The target is RNA polymerase subunit sigma-24 from unclassified Chloroflexota.

Target sequence: MDRSNVDAARSGDRSAFDGIVRTEVDRVYRLALAITGNETDAADTTQEAFLHAWRHVRELRDPDRFDAWLGRIVVNQARMVLRSRRRRLVREIAVSDVAADAGRPPVPAVATDDALALRAALARLPADQRAILGLRHLEGRGIAEIAAILAVPEGTAKSRLFAARRALEAELAEEVADG

Starting minibinder sequence: MSRKLDEIERLLDRYPIEGFAPGLDPDGRPVITNPEGMIEALRRLEEKERRSPSGEASEADLAEFRAAFRAAMR

Structure prediction before any mutation:
């Protein structure tokens, strides 16, 4: 966390928010992608998260809560984007154009069998379970911070994280059995 | 294959990028190469809001912001 940029942005310093974007954009996009499971929805989530943060950073009362505050925005925006995508799919045919629009080609990474199995299993989990696993294992956050981000008691965050890991275990067992 | 829960945690910790963020660089290098374009899009939106009688951007202004911000993510 860049404390000085957060303090300055809370006071209305527009250049300080530029620093926040530079520092946070990659992390925000990675979490958004973990939750939404696709590049188009991750890009939408990232876009809406920074718009919301830009408009509301002056309302952040405690700069020490910035990381949890931004994390909450990302999770909430990802949920909203996924609900909106579901509604569009009901009215429209499959979006092969999304794949073409994502046609800025990443060079495909060489992945191990374990990494491929993990990716497939994670993709089958509900987005809320991917979110809590991403906060813990992608971003390395502790239970107290995860609870703050999800706006739940710590006991609830612990039980949801445990349940998400059990669901992943089941998906990994099913992945091997199908092979 | 039945896996113990501690093995699941080890897999998650060993392959966080490959598992959660397929197609990204597993070394965690920057994904977004043009944050300056994003910053510029935000500044243009702020200018539109400041000039608006209601203080709020129009739907056309938001659409322009979204297109510019999205283009900068590539």
């Amino acid at each position: 966390m860049d404390r000085s940029n957060v303090d300055a942005a809370r006071s209305g310093d527009r250049s300080a928010f530029d620093g926040i974007v530079r520092t946070e954009v990659d992390r925000v996009y990675r979490l958004a992608l973990a939750i939404t499971g696709n590049e188009t929805d991750a890009a939408d989530t990232t876009q809406e998260a920074f718009l919301h943060a830009w408009r509301h950073v002056r309302e952040l009362r405690d700069p020490d809560r910035f990381d949890a505050w931004l994390g909450r925005i990302v999770v909430n925006q990802a949920r909203m984007v996924l609900r909106s995508r579901r509604r569009r799919l009901v009215r429209e045919i499959a979006v092969s154009d999304v794949a073409a629009d994502a046609g800025r080609p990443p060079v495909p990474a060489v992945a191990t069998d374990d990494a491929l199995a993990l990716r497939a299993a994670l993709a089958r989990l509900p987005a809320d379970q991917r979110a809590i696993l991403g906060l813990r294992h992608l971003e390395g956050r502790g239970i107290a911070e995860i609870a703050a981000i999800l706006a739940v008691p710590e006991g609830t965050a612990k039980s949801r994280l445990f349940a998400a890991r059990r669901a992943l275990e089941a998906e990994l067992a099913e992945e091997v059995a199908d092979g | 294959m039945s896996r113990k829960l501690d093995e699941i945690e080890r897999l998650l910790d060993r392959y966080p990028i490959e598992g959660f963020a397929p197609g990204l660089d597993p070394d965690g290098r920057p994904v977004i190469t043009n944050p300056e374009g994003m910053i510029e899009a935000l500044r243009r939106l702020e200018e539109k809001e400041r000039r608006s009688p209601s203080g709020e951007a129009s739907e056309a202004d938001l659409a322009e912001f979204r297109a510019a911000f999205r283009a900068a993510m590539r």

No experiment stands behind the structures or binding outcomes here; all are computed predictions.

## Candidate 1

Problem: The binder's loop residue Leu24 rests against target Tyr29 and Leu33. If we change leucine 24 to threonine, which way does predicted binding move?

Solution: Upward: predicted binding improves, and the replacement is carried forward. Thr24 keeps the Tyr29 contact and trades Leu33 for target Arg30, forming hydrogen bonds that include one through the backbone. A small polar residue probably anchors the loop better beside this arginine.

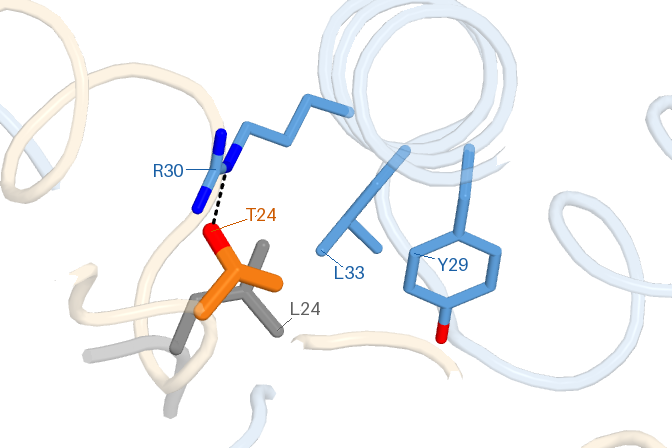
Leucine 24 to threonine, with the old side chain gray, the new one orange, and target Tyr29, Arg30 and Leu33 blue. Each close-up shows one of several predicted models, with close polar atoms joined by dashes; the description keeps to bonds found in a majority of the models.

## Candidate 2

Problem: Binder Leu12, in helix 1, touches target Leu118, His137 and Leu168, while Pro16, in helix 2, touches target Leu138. If we change leucine 12 to phenylalanine and proline 16 to isoleucine, do we lose predicted affinity?

Solution: Yes, predicted affinity falls sharply. Phe12 keeps His137 but exchanges its leucine partners for target Leu122 and Leu133, and Ile16 adds target Ala34. The ring may fit poorly, or the proline may have shaped helix 2; the effects cannot be separated.

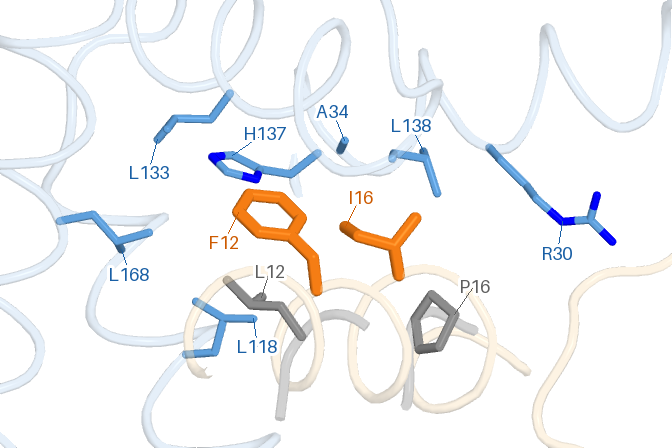
Leucine 12 to phenylalanine and proline 16 to isoleucine near target Leu118, His137 and Leu138, with the old binder laid onto the new pose.

## Candidate 3

Problem: Binder Glu9, in helix 1, forms a salt bridge with target Arg165, and the loop's Ala21 touches target Arg30. Would changing glutamate 9 to tyrosine and alanine 21 to glutamine beat the best design so far in predicted binding?

Solution: Probably not; it is predicted to fall far short. Tyr9 lies against target His137 and Arg165 without the salt bridge, Gln21 meets target Glu39, and the binder shifts position. Either larger side chain might be hard to accommodate.

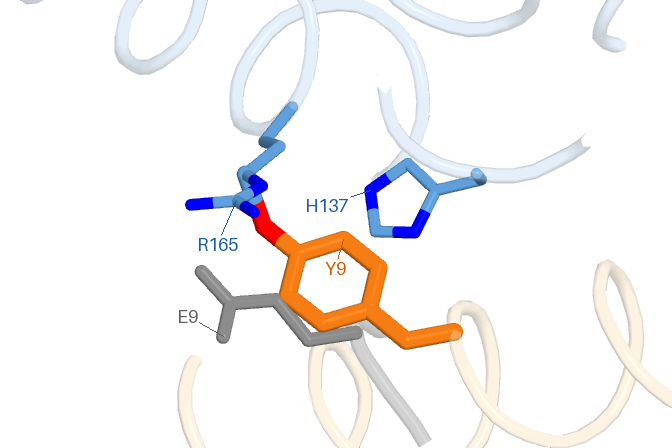
Glutamate 9 to tyrosine, beside target His137 and Arg165.

## Candidate 4

Problem: Binder Phe65, in helix 4, leans on target Leu51. Is predicted binding diminished by changing phenylalanine 65 to valine?

Solution: Yes, it is predicted to weaken. Val65 makes no lasting contact with the target. Although hydrophobic, it is probably too short to reach Leu51.

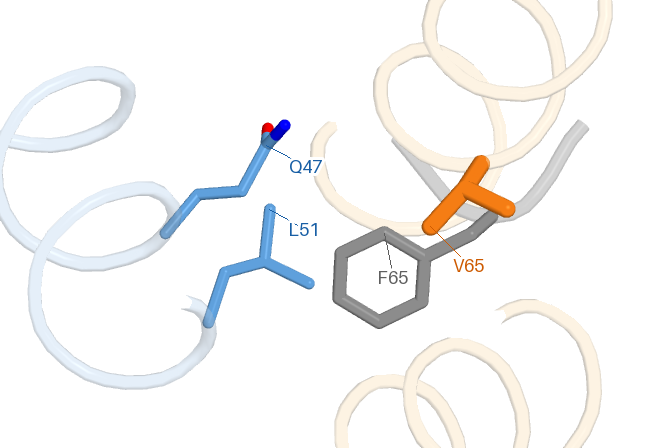
Phenylalanine 65 to valine, with target Gln47 and Leu51.

## Candidate 5

Problem: Binder Asp13, in helix 1, hydrogen-bonds to target His137. Glu46, in helix 3, touches target Trp54 and forms a salt bridge with target Arg14. Which way does computed binding move on changing aspartate 13 to asparagine and glutamate 46 to glutamine?

Solution: Neither way: computed binding is about the same, and the pair is not kept. Asn13 preserves the hydrogen bond, and Gln46 touches both partners without the salt bridge. Neither charge appears essential when shape and polarity survive.

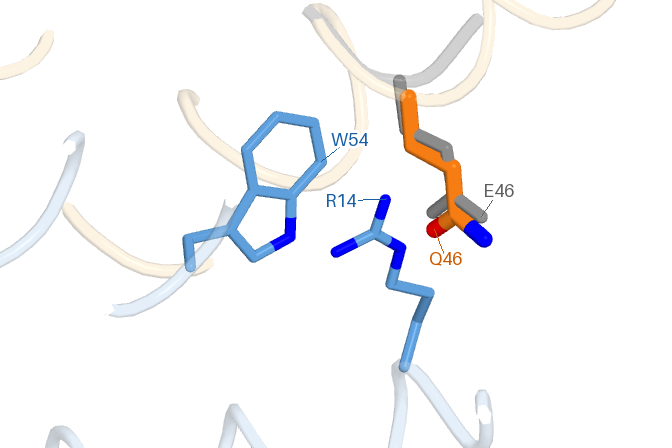
Glutamate 46 to glutamine, beside target Arg14 and Trp54.

## Candidate 6

Problem: In the binder's loop, Thr24 touches target Tyr29 and bonds to Arg30, while Ile32 touches target Val25 and Tyr29 and makes a backbone hydrogen bond to Asp26. If we change threonine 24 to leucine and isoleucine 32 to lysine, do we lose modelled affinity?

Solution: Yes, modelled affinity falls. Leu24 finds no steady partner, and Lys32 only grazes Asp26. Undoing the first gain probably contributes, and lysine may be a poor substitute on the hydrophobic patch.

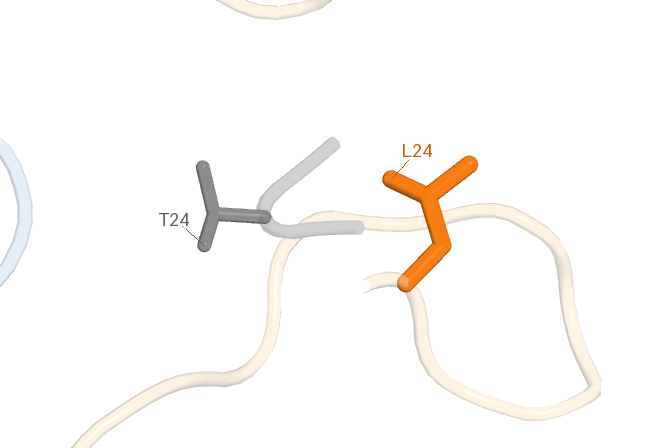
Threonine 24 to leucine, with the old binder laid onto the new pose and no target residue near enough to draw.

## Candidate 7

Problem: Binder Asp13 hydrogen-bonds to target His137, and the loop's Pro30 brushes target Asp26. Would changing aspartate 13 to glutamine and proline 30 to histidine beat the best design so far?

Solution: Probably not; its binding is predicted to fall short. Neither new residue holds a target contact. Glutamine may be too long for the bond that asparagine preserved, and losing proline may loosen the loop.

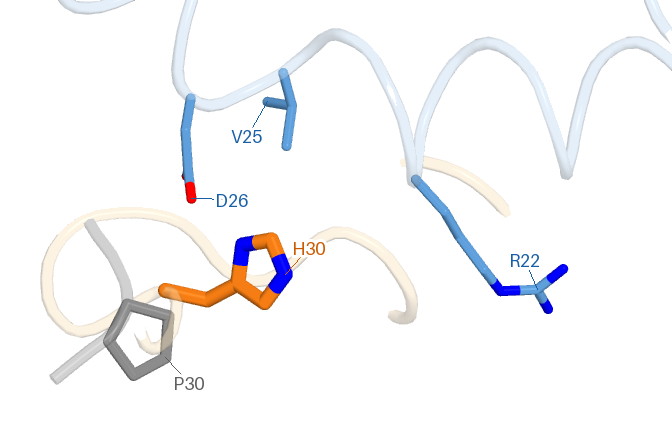
Proline 30 to histidine, with target Arg22, Val25 and Asp26.

## Candidate 8

Problem: Binder Leu12 sits against target Leu118, His137 and Leu168, while Gly19, in helix 2, scarcely reaches target Leu118, Arg119 and Leu122. Is predicted binding diminished by changing leucine 12 to glutamine and glycine 19 to leucine?

Solution: Yes, predicted binding is greatly diminished. Leu19 gains contact with target Ala115 and Leu118, but Gln12 retains only His137. A polar amide among leucines is a plausible cause, though neither replacement is tested alone.

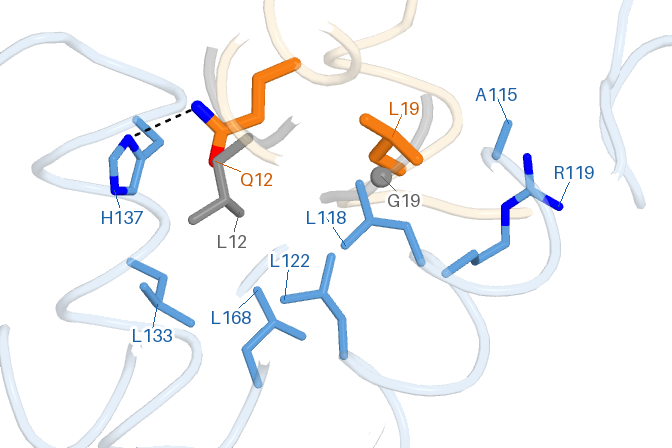
Leucine 12 to glutamine and glycine 19 to leucine, with target Ala115, Leu118, His137 and Leu168.

## Candidate 9

Problem: In binder helix 4, Phe69 covers target Thr46, Gln47 and Phe50, while Arg70 touches target Ala43 and forms a salt bridge with Asp44. Which way does predicted binding move on changing phenylalanine 69 to valine and arginine 70 to histidine?

Solution: Steeply downward: predicted binding deteriorates. Val69 keeps only Gln47, and His70 skims the surface with no salt bridge. Losing aromatic packing and a charge pair together probably loosens this helix's hold.

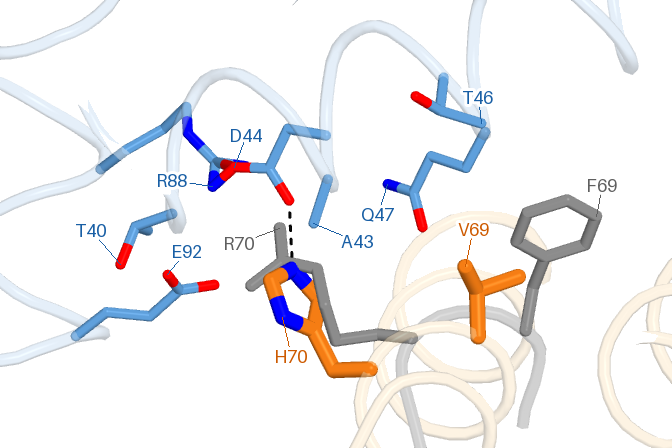
Phenylalanine 69 to valine and arginine 70 to histidine, with target Ala43, Asp44, Thr46 and Gln47.

## Candidate 10

Problem: Binder Leu5, in helix 1, contacts target Phe162, Arg165, Arg166 and Glu169, while binder Leu62, in helix 4, grazes target Leu51 and Arg55. If we change leucine 5 to tyrosine and leucine 62 to glycine, do we lose computed affinity?

Solution: Yes, computed affinity falls a long way. Tyr5 keeps only Phe162, Gly62 just brushes target Gln47, and binder Thr24 loses its hydrogen bonds to target Arg30. Tyrosine may be too bulky, and flexible glycine may destabilize its helix.

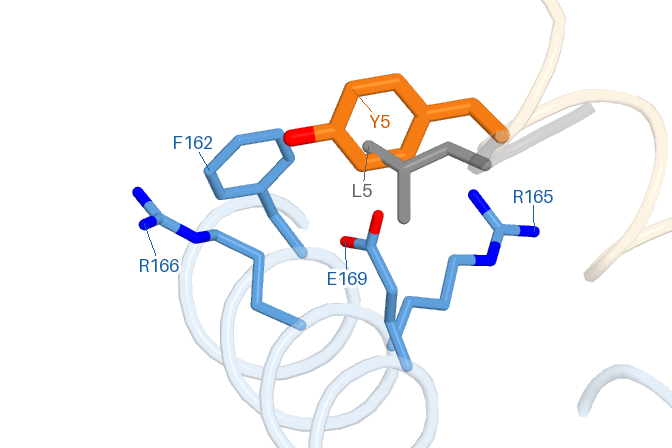
Leucine 5 to tyrosine, with target Phe162, Arg165, Arg166 and Glu169.

## Candidate 11

Problem: Binder Glu36, in helix 3, forms a salt bridge with target Arg22. Would changing glutamate 36 to alanine beat the best design so far?

Solution: Probably not; weaker binding is expected. Ala36 hardly reaches Arg22 and cannot pair with its charge. Since this replacement comes alone, the lost salt bridge is the likely cause.

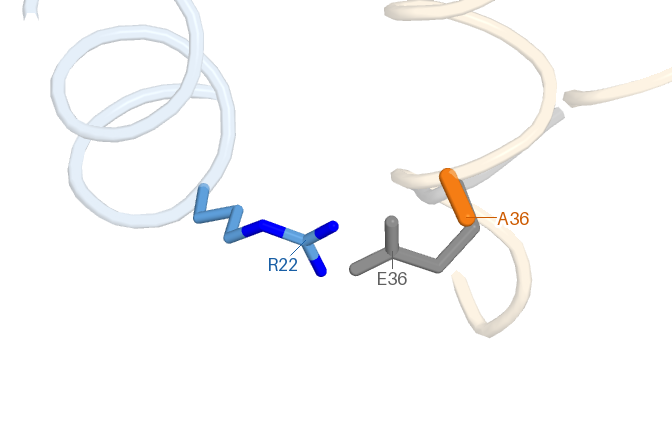
Glutamate 36 to alanine, beside target Arg22.

## Candidate 12

Problem: Binder Glu9 pairs with target Arg165, and Gly19 lies just at the edge of target Leu118, Arg119 and Leu122. Is predicted binding diminished by changing glutamate 9 to leucine and glycine 19 to valine?

Solution: No; predicted binding is enhanced, and both replacements are carried forward. Leu9 rests on Arg165 without a salt bridge, and Val19 settles against target Ala115 and Leu118. Valine plausibly fills hydrophobic space that glycine leaves empty, though neither replacement can take sole credit. Leu19 reaches the same partners in candidate 8, where its greater size or the accompanying Gln12 may outweigh any benefit.

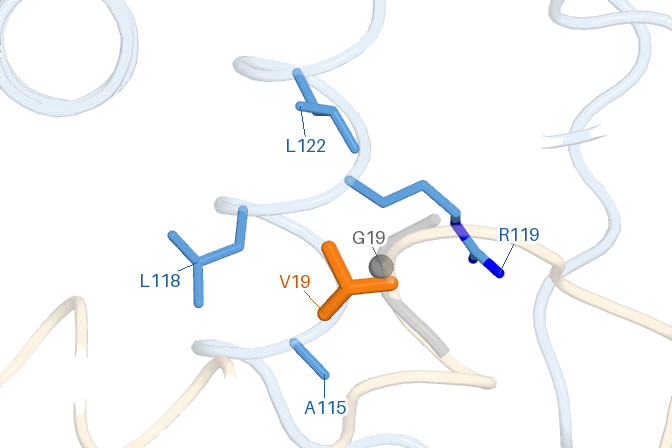
Glycine 19 to valine, with target Ala115, Leu118, Arg119 and Leu122.

## Candidate 13

Problem: In binder helix 3, Leu42 touches target Phe17 and Trp54, while Glu49 touches Trp54 and forms a salt bridge with target Arg55. Which way does modelled binding move on changing leucine 42 to phenylalanine and glutamate 49 to methionine?

Solution: Upward: modelled binding improves, and both replacements are kept. Phe42 adds target Phe50 and Leu51 to the old contacts, and Met49 stays on Trp54 while giving up the salt bridge. This aromatic-rich patch seems to welcome more nonpolar surface, from either residue or both.

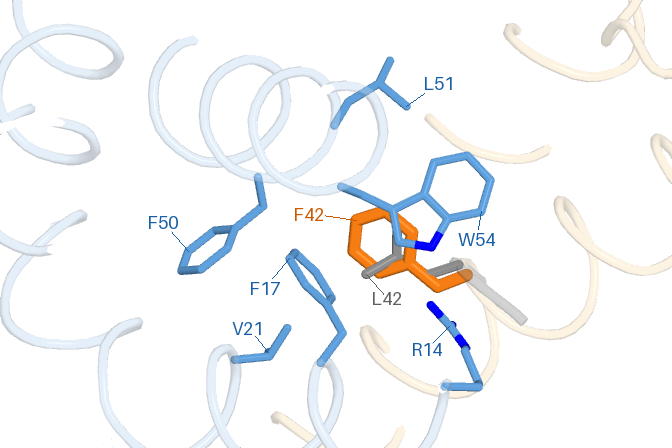
Leucine 42 to phenylalanine, with target Phe17, Phe50, Leu51 and Trp54.

## Candidate 14

Problem: Binder Glu18, in helix 2, and Asp25, in the loop, make backbone hydrogen bonds to target Arg119 and Arg30, respectively. If we change glutamate 18 to threonine and aspartate 25 to glutamate, do we lose predicted affinity?

Solution: No, predicted affinity stays about level, and the best design so far is unchanged. Both bonds disappear and Thr18 makes only glancing contacts, but Glu25 meets target Pro108 and binder Tyr15 gains target Ala115. The gains may offset the losses.

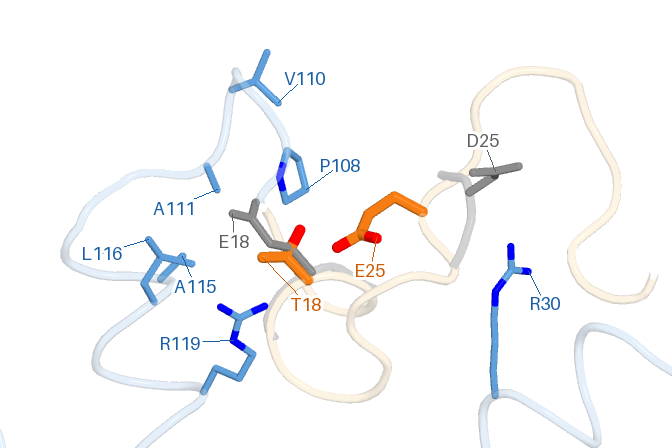
Glutamate 18 to threonine and aspartate 25 to glutamate, with target Arg30, Pro108, Ala115 and Arg119.

## Candidate 15

Problem: Binder Val19 now contacts target Ala115, Leu118 and Leu122, and Met38, in helix 3, lies on target Val21 and Val25. Would changing valine 19 to aspartate and methionine 38 to tyrosine beat the best design so far?

Solution: Probably not; predicted binding falls far short. The complex cannot be modelled reliably, so there are no new contacts to explain the result. Burying a charge among leucines or crowding the two valines with a ring could each be costly.

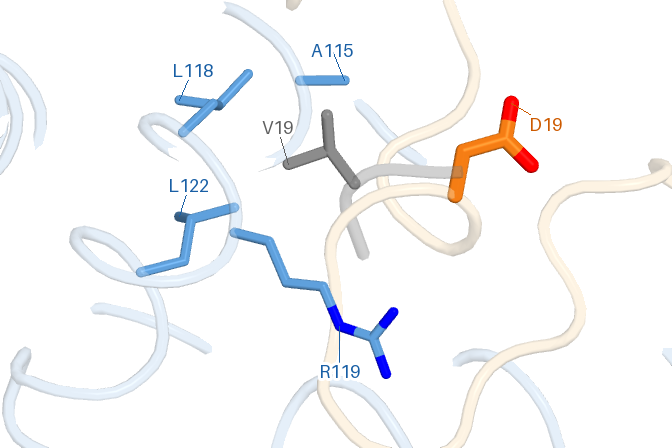
Valine 19 to aspartate, with target Ala115, Leu118, Arg119 and Leu122.

## Candidate 16

Problem: Binder Phe20, in helix 2, nestles among target Ala34, Leu122, Leu133, Gly134, His137 and Leu138. Binder Arg66, in helix 4, touches target Gln47 and forms a salt bridge with Glu48. Is predicted binding diminished by changing phenylalanine 20 to histidine and arginine 66 to lysine?

Solution: Yes, predicted binding is severely diminished. The binder shifts, and His20 leaves the pocket, merely brushing target Glu39. Lys66 preserves arginine's contacts, so the likelier cause is that the smaller, more polar histidine cannot replace phenylalanine in a hydrophobic pocket.

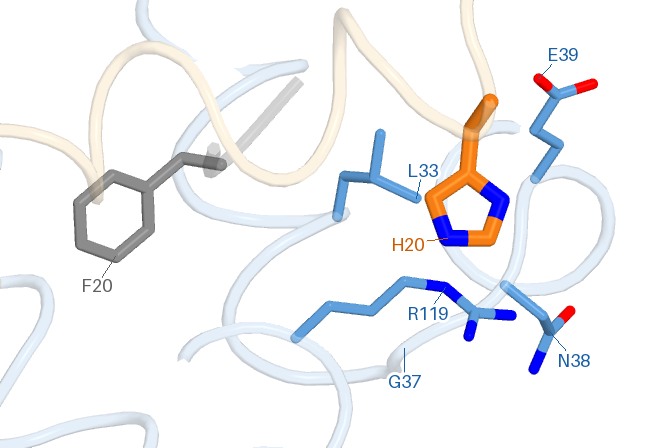
Phenylalanine 20 to histidine, with target Leu33, Glu39 and Arg119 and the old binder laid onto the new pose.

## The overall best design

Candidate 13 is the overall best, with predicted binding far better than the start. It carries glutamate 9 to leucine, glycine 19 to valine, leucine 24 to threonine, leucine 42 to phenylalanine and glutamate 49 to methionine.

Final sequence: MSRKLDEILRLLDRYPIEVFAPGTDPDGRPVITNPEGMIEAFRRLEEKMRRSPSGEASEADLAEFRAAFRAAMR

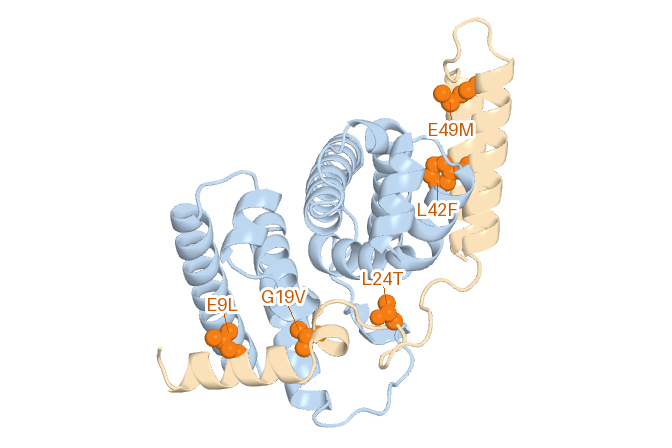
The whole final complex, with the target pale blue, the binder pale orange and the side chains that differ from the start as orange spheres.

## What this target wants

The predictions favor well-fitted hydrophobic side chains on two target surfaces. Binder Leu12, Val19 and Phe20 cover the region around target Leu118, Leu122 and His137, with binder Leu5 and Leu9 alongside on target Arg165. Binder Phe42, Met49, Phe65 and Phe69 cover the region around target Phe50, Leu51 and Trp54, with binder Met38 on the nearby valines.

In the binder's loop, they favor threonine at 24, bonding to target Arg30, and a hydrophobic residue at 32. Among the binder's charges, Glu36 opposite target Arg22 has the clearest support, and Arg70 opposite target Asp44 may also matter. The salt bridges from binder positions 9, 46 and 49 appear dispensable.

The predictions disfavor polar residues at binder positions 12, 19 and 20, valine at 65 or 69, aromatic rings at 5, 12 or 38, and glycine at 62. Most of these warnings come from paired replacements, so the blame on any one position remains an inference.